Designing a nanobody against ribonuclease VapC

The nanobody covers a surface of ribonuclease VapC, from Balneolaceae, made up of a strand near the C-terminus, the loops around it and nearby parts of the N-terminal region. All structures here are models, so every effect on binding is a prediction rather than a measurement.

Target sequence: MKLLLDTNIVIYFLNGDKRLLSLLDGMEVHLSFITELELLSYPDISDQERVGIEAFLKDSMIHNISREIKEKTIELRKAHKLKLPDCIIAATAILENISLFSADKAFNRVEELSFIDFEV

Starting nanobody: EVQLQASGGGLVQAGGSLRLSCAASGRTVSNNAMAWFRQAPGKEREFVTAILPIGDLTSYTDSVKGRFTISRDNAKNTVYLEMNSLKPEDTAVYYCATSLKVSLSRNASESDYNYWGQGTQVTVSS

The predicted pose of the binder on its target:
Amino acid sequence: MKLLLDTNIVIYFLNGDKRLLSLLDGMEVHLSFITELELLSYPDISDQERVGIEAFLKDSMIHNISREIKEKTIELRKAHKLKLPDCIIAATAILENISLFSADKAFNRVEELSFIDFEV
Amino acid sequence: EVQLQASGGGLVQAGGSLRLSCAASGRTVSNNAMAWFRQAPGKEREFVTAILPIGDLTSYTDSVKGRFTISRDNAKNTVYLEMNSLKPEDTAVYYCATSLKVSLSRNASESDYNYWGQGTQVTVSS
Repeated sequence: MKLLLDTNIVIYFLNGDKRLLSLLDGMEVHLSFITELELLSYPDISDQERVGIEAFLKDSMIHNISREIKEKTIELRKAHKLKLPDCIIAATAILENISLFSADKAFNRVEELSFIDFEV
Repeated sequence: EVQLQASGGGLVQAGGSLRLSCAASGRTVSNNAMAWFRQAPGKEREFVTAILPIGDLTSYTDSVKGRFTISRDNAKNTVYLEMNSLKPEDTAVYYCATSLKVSLSRNASESDYNYWGQGTQVTVSS
């Protein structure tokens, strides 16, 4: 199964959340480029943390910006009160027909989005 | 824009078996929660079972556990309900339903589902 993870889910996974270790086993992980940027630009990351992040990113399918993603992002931003990075992540999931896995309940508002709510 | 067509209902003797199908069209439902509900004459529609798109997570109402099995075939965009050891109290119209929104705890409320099939009649004679 293919899943698109938001940045917080990746952080929980890298920190060893037991539920995520079980649920993500055998999954094809997809990420927005936004998540790549957020993970690598996090202030004060250690060398060990950076190596772990880079290994995770290397095993993931990373979706870059495209014209179609930009157009969908604009549409979602106009229709919903979502932050711009969240609109990019949702647009990517919709266009790729992949379920977004996130703990942010704001994604429930996006009617066309396949969304799996990770309850914290 | 998904349409659900439930089929496979009929008349069966108590102790018998039926297989219901719920074919989806208009959109792929492989990422959806899928559920069966039923409504007996003069009663409220009730949850029967659901299957989530992540893992092999299924849930069943207590009265059907061990007798009913939900499954999906994503290649056919179809969900099945295998019903065994049928009882007269299983007599109802069976509805399939789907949602893009998934809760990992369970999806057992009617309000969790946005798209509904028209239903198929199951009648179990004593």

Residues are numbered sequentially along each chain, not by an antibody scheme. Every swap is in the binder, and each candidate is compared with the reference, the best design so far. At the start, the binder's CDR3 pairs backbone to backbone with the target's strand at Phe115 and Asp117, while CDR1 and CDR2 touch neighbouring patches.

1. What follows from p.Val29Ile + p.Leu100Arg? The candidate ranks lower. Position 29 in CDR1 has no steady target contact either way. In CDR3, Leu100 lies against the target's Glu112, Leu113 and Ser114. Arginine keeps the backbone bond to target Phe115 but loses Leu113, which may contribute to the drop.

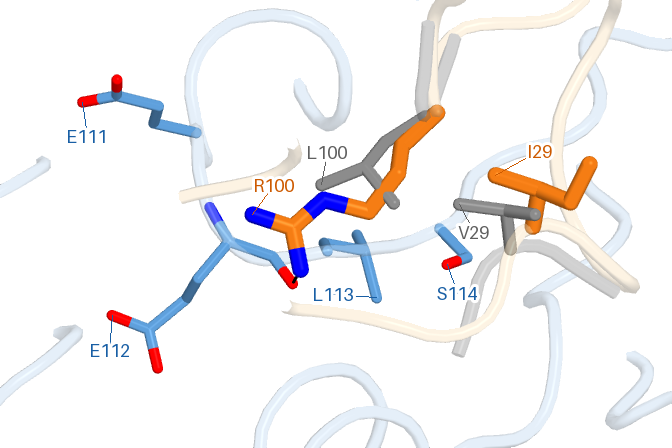
The p.Val29Ile + p.Leu100Arg swaps near target Glu112 to Ser114, with old side chains gray, new ones orange and target residues blue. The close-ups each come from a single predicted structure, whose polar contacts are dashed; the text counts only contacts that most of the models share.

2. How does p.Ser103Arg + p.Ala108Tyr compare? Predicted binding is about unchanged. Arg103 replaces serine's hydrogen bond to the target's Glu119 with a salt bridge, while position 108 stays out of steady contact. The charge pair may gain little over the bond it replaces.

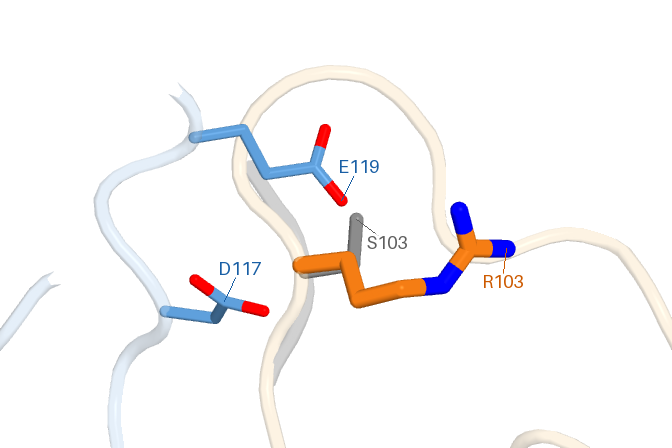
The p.Ser103Arg swap beside target Asp117 and Glu119.

3. What about p.Lys101Met + p.Ser105Thr? It underperforms badly in silico, with no reliable binding pose. In the reference, Lys101 rests on the target's Asn108 and hydrogen-bonds to the backbone of Val110 and Leu113, while Ser105 bonds to target Glu119. Methionine lacks lysine's hydrogen-bonding amine, a plausible cause, though threonine's added bulk may also matter.

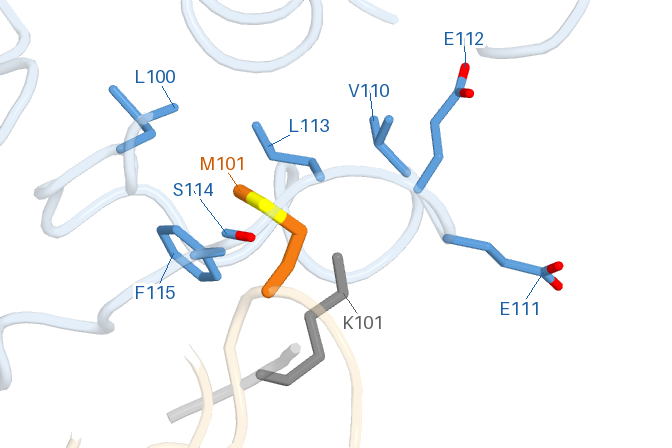
The p.Lys101Met swap, laid onto the reference pose, near target Val110 to Phe115.

4. Where does p.Asn31Phe + p.Gly55Tyr + p.Leu100Ile land? Far lower, and its placement is uncertain. Phenylalanine cannot reproduce Asn31's hydrogen bond to the backbone of target Asn97. Tyrosine adds a ring where Gly55, in CDR2, only grazes target Met27, and isoleucine reshapes the side chain facing target Leu113. Any could be responsible.

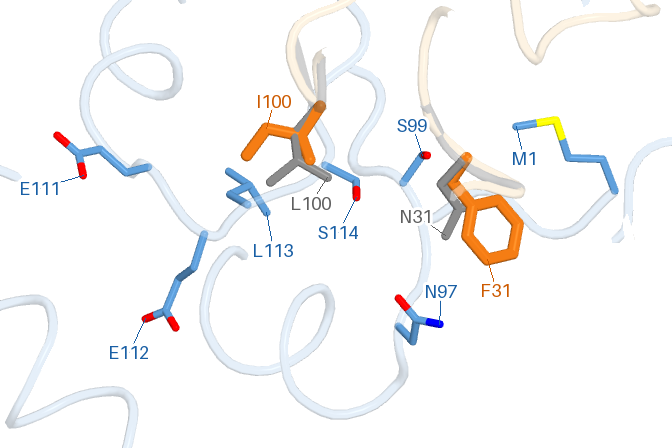
The p.Asn31Phe + p.Leu100Ile swaps, laid onto the reference pose, near target Asn97 and Glu112 to Ser114.

5. What does p.Pro53Ala + p.Ser105Tyr do? Computed binding goes down sharply, leaving no trustworthy pose. Pro53 sits against the target's Met1 and probably stiffens CDR2. Alanine may loosen that loop, and tyrosine may be too long to repeat serine's bond to target Glu119.

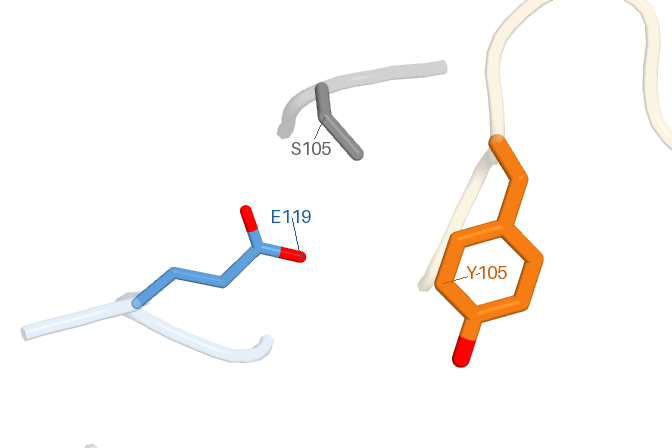
The p.Ser105Tyr swap, laid onto the reference pose, beside target Glu119.

6. How does p.Val102Leu + p.Ser105Ala fare? Predicted binding is much weaker, and the model cannot settle on a complex. Val102 makes backbone bonds to the target's Phe115 and Asp117 and leans on Ile116. Leucine favors strand geometry less than valine does, and alanine removes the hydroxyl that reaches target Glu119. The effects cannot be separated.

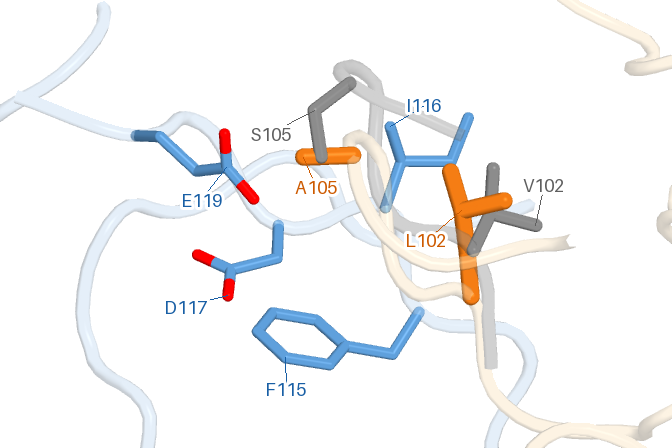
The p.Val102Leu + p.Ser105Ala swaps, laid onto the reference pose, along target Phe115 to Glu119.

7. What comes of p.Pro53Thr + p.Ile54Arg? The candidate ranks far lower, without a dependable pose. Ile54 nestles against the target's Leu23 and Ile116, a hydrophobic patch likely to suit arginine poorly. The proline touching target Met1 is also gone.

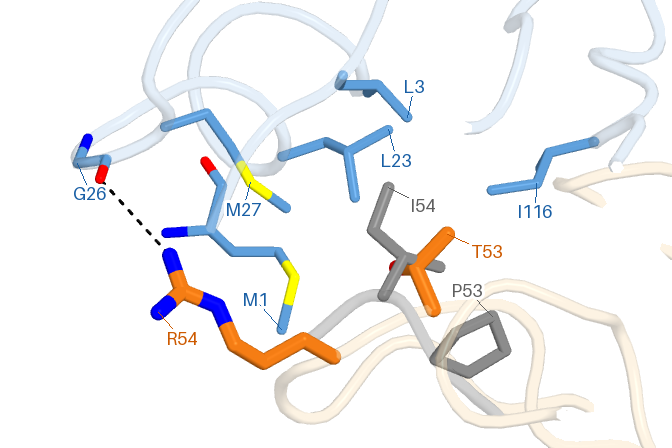
The p.Pro53Thr + p.Ile54Arg swaps near target Met1, Leu23 and Ile116.

8. And p.Pro53Thr + p.Leu100Asp? This pair underperforms heavily in silico, with no clear docking position. Aspartate would trade leucine's packing for a negative charge near the target's Glu112, where repulsion is plausible. Losing Pro53 could equally be the cause.

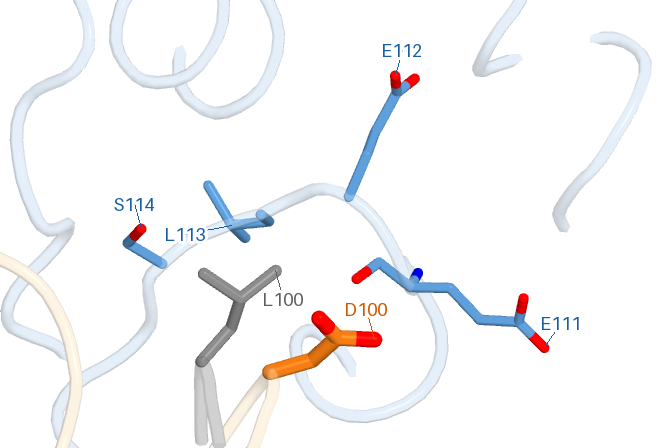
The p.Leu100Asp swap, laid onto the reference pose, near target Glu111 to Ser114.

9. What happens with p.Ser30Arg + p.Gly55Lys? Predicted binding is much stronger, and both swaps enter the reference. Where glycine only brushed the target's Met27, Lys55 lays its long chain against Leu23 and Met27 and hydrogen-bonds to the backbone of Asp25. Arg30 just reaches target Asn97, where serine had no steady contact. The contacts suggest lysine contributes more, though it is not tested alone.

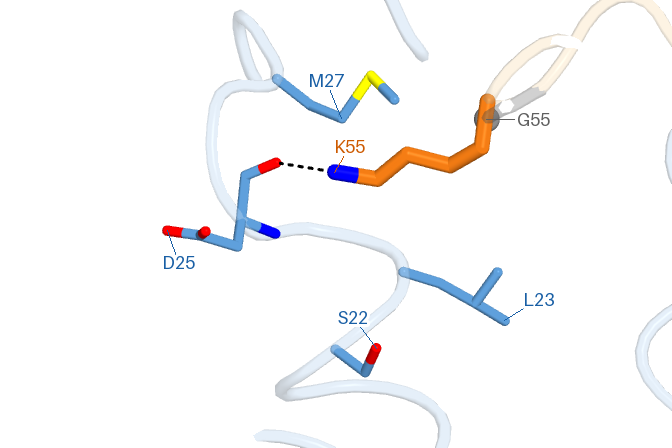
The p.Gly55Lys swap beside target Leu23, Asp25 and Met27.

10. How does p.Leu100Arg + p.Ser103Asn + p.Ser105Asp perform? Computed binding goes down steeply. Arg100 adds a hydrogen bond to the backbone of target Glu112, and Asn103 turns a faint contact with target Glu119 into a hydrogen bond. However, Asp105 gives up serine's bond to that glutamate, and Pro53 loses its packing on target Met1. These mixed changes do not readily explain so large a fall.

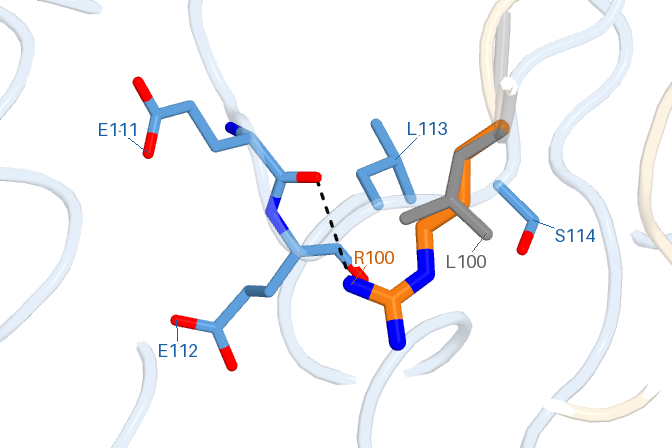
The p.Leu100Arg swap beside target Glu111 to Ser114.

11. What is the effect of p.Arg30Ser + p.Lys55Gly + p.Ser103Arg? It ranks lower. Restoring serine and glycine removes the contacts with target Asn97 from position 30 and with target Leu23 and Asp25 from position 55. Pro53 also slips off target Met1. Arg103 again forms a salt bridge with target Glu119, apparently too little to compensate.

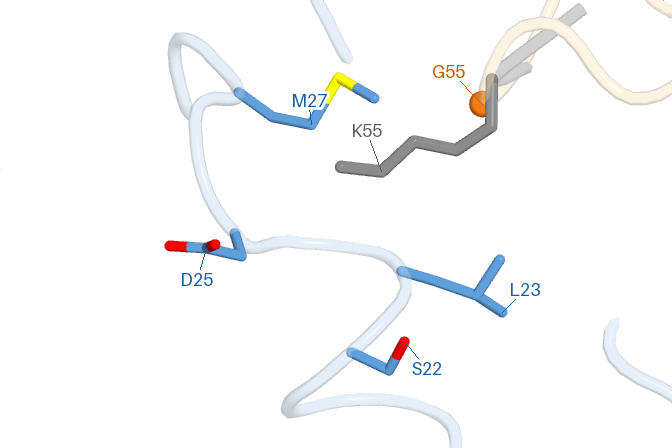
The p.Lys55Gly swap near target Leu23, Asp25 and Met27.

12. What does p.Ser103Asn + p.Ser105Asp give? It outperforms the reference in silico and replaces it. Asn103 hydrogen-bonds to the target's Glu119, while Asp105 exchanges serine's bond to Glu119 for a salt bridge with target Arg19. The loop now engages both an acidic and a basic residue. Candidate 10 differs only by Arg100, so that swap is costly in this setting.

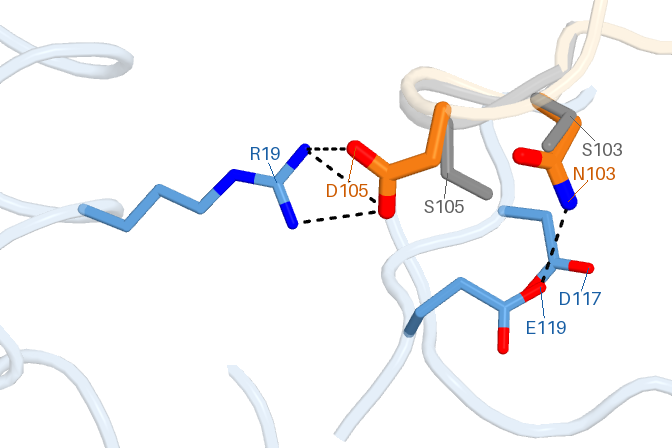
The p.Ser103Asn + p.Ser105Asp swaps near target Arg19, Asp117 and Glu119.

13. Where does p.Leu100Arg + p.Ser109Gly rank? Far lower, with no convincing pose. The leucine against the target's Glu112 to Ser114 is replaced, as in candidate 10. Ser109 has no steady target contact, but glycine could make CDR3 more flexible.

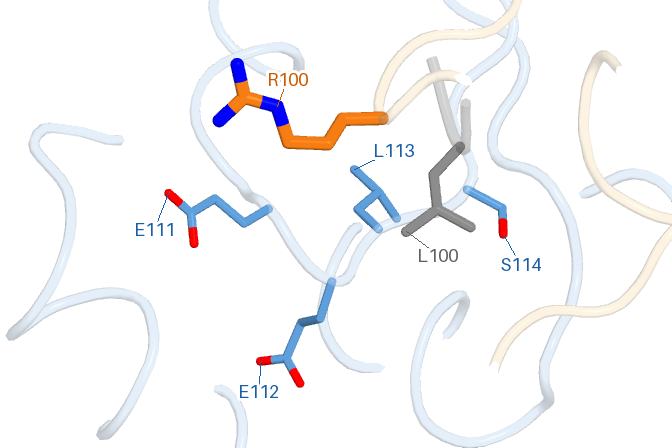
The p.Leu100Arg swap, laid onto the reference pose, near target Glu111 to Ser114.

14. What about p.Lys55Ala + p.Val102Thr + p.Leu104Phe? Predicted binding is far weaker, and the complex is unresolved. Alanine is too short for lysine's contacts around target Asp25, threonine puts a hydroxyl by target Ile116, and phenylalanine may crowd the spot where Leu104 meets target Phe101 and Ile116. No single swap can be blamed.

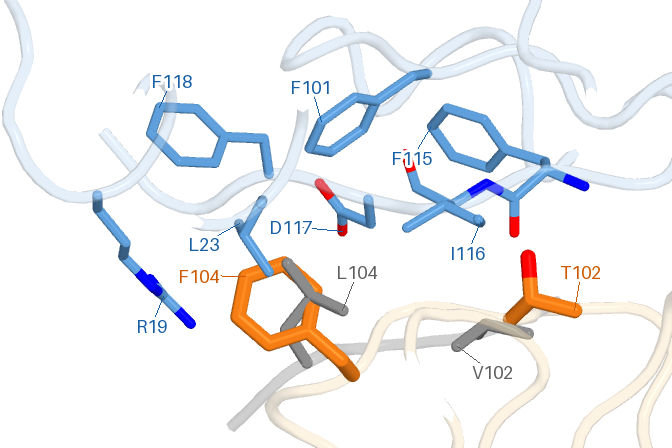
The p.Val102Thr + p.Leu104Phe swaps, laid onto the reference pose, near target Phe101 and Phe115 to Phe118.

15. How does p.Arg27Trp + p.Thr28Tyr + p.Pro53Val turn out? Computed binding goes down a long way, and no pose is credible. In the reference, Arg27 hydrogen-bonds to the backbone of target Glu112, Thr28 skims target Asn97, and Pro53 lightly touches target Met1 and Ile116. Large rings may fit poorly along CDR1, or CDR2 may miss its proline.

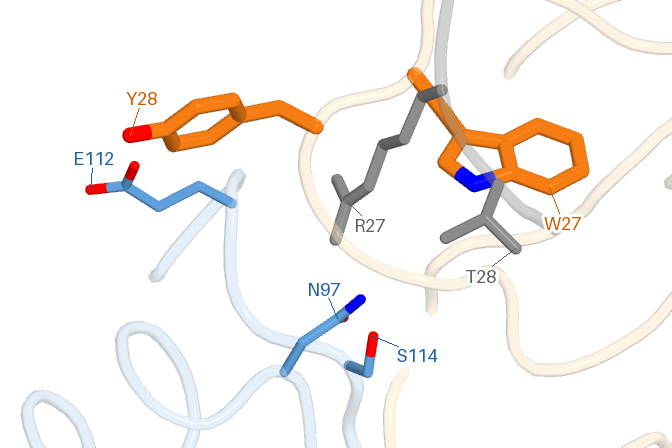
The p.Arg27Trp + p.Thr28Tyr swaps, laid onto the reference pose, near target Asn97, Glu112 and Ser114.

16. What results from p.Asn32Asp + p.Leu100Arg + p.Asn107Gln? The candidate ranks higher, and all three swaps are carried forward. Arg100 loses target Ser114 but keeps Glu112, Leu113 and the backbone bond to Phe115, and adds a hydrogen bond to Glu112's backbone. Asp105 now presses against target Glu119 despite their like charges. Positions 32 and 107 have no steady target contact before or after. Given arginine's earlier showings, they may help indirectly, perhaps by shaping the loops, but the contacts do not settle this.

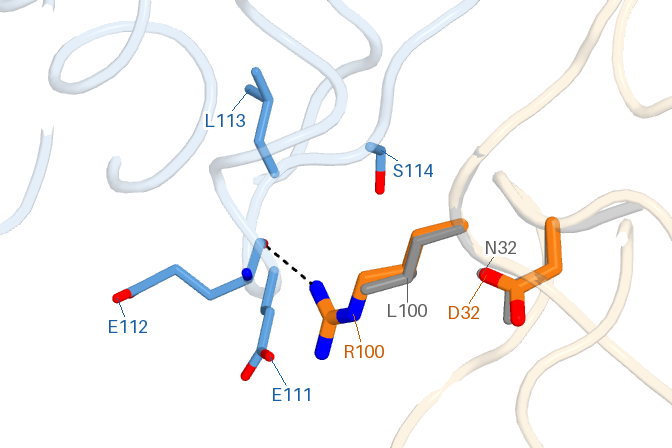
The p.Asn32Asp + p.Leu100Arg swaps near target Glu111 to Ser114.

17. What does p.Arg30Gln + p.Val102Arg bring? It underperforms severely in silico, with no reliable placement. Arg30 now hydrogen-bonds to the backbone of target Asn97, which the shorter glutamine may not reach. Arginine at 102 puts a long, charged side chain where valine fits against target Ile116, possibly disturbing the strand pairing.

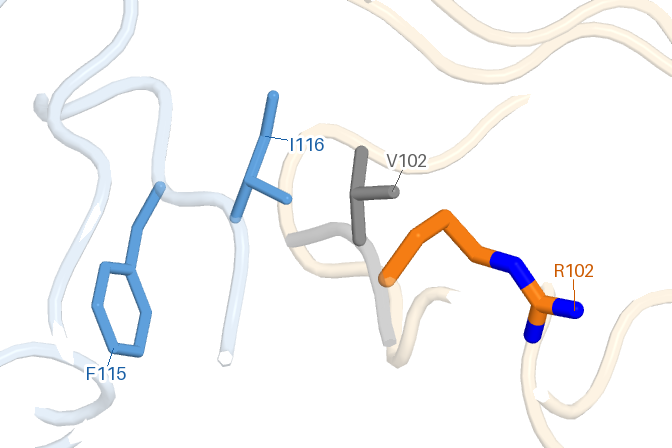
The p.Val102Arg swap beside target Phe115 and Ile116.

The best design overall is candidate 16, which ranks far higher than the start and has a confidently modelled interface. It carries p.Ser30Arg + p.Asn32Asp + p.Gly55Lys + p.Leu100Arg + p.Ser103Asn + p.Ser105Asp + p.Asn107Gln.

Final nanobody: EVQLQASGGGLVQAGGSLRLSCAASGRTVRNDAMAWFRQAPGKEREFVTAILPIKDLTSYTDSVKGRFTISRDNAKNTVYLEMNSLKPEDTAVYYCATSRKVNLDRQASESDYNYWGQGTQVTVSS

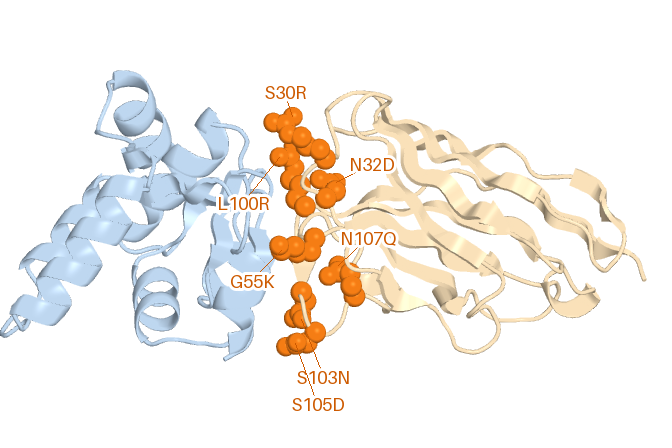
The whole final complex, with the target pale blue, the binder pale orange and side chains that differ from the start as orange spheres.

The predictions favor a CDR3 that pairs with the target's Phe115 to Asp117 strand through binder positions 100 and 102. Around it they favor aliphatic side chains, with binder Ile54, Val102 and Leu104 covering target Leu23, Phe101 and Ile116.

Exposed target backbone suits hydrogen-bond donors: binder Lys101 at Val110 and Leu113, Lys55 at Asp25, and Arg30 and Asn31 at Asn97. Binder Asn103 and Asp105 are favored as a pair, facing target Glu119 and Arg19. Arginine at binder position 100 comes out ahead only alongside Asp32 and Gln107; otherwise leucine is the safer choice.

The predictions discourage replacing binder Pro53, Lys101 or Val102, putting charge on the hydrophobic patch, and adding aromatic bulk at contact positions. Those swaps always come with others, so each warning is tentative.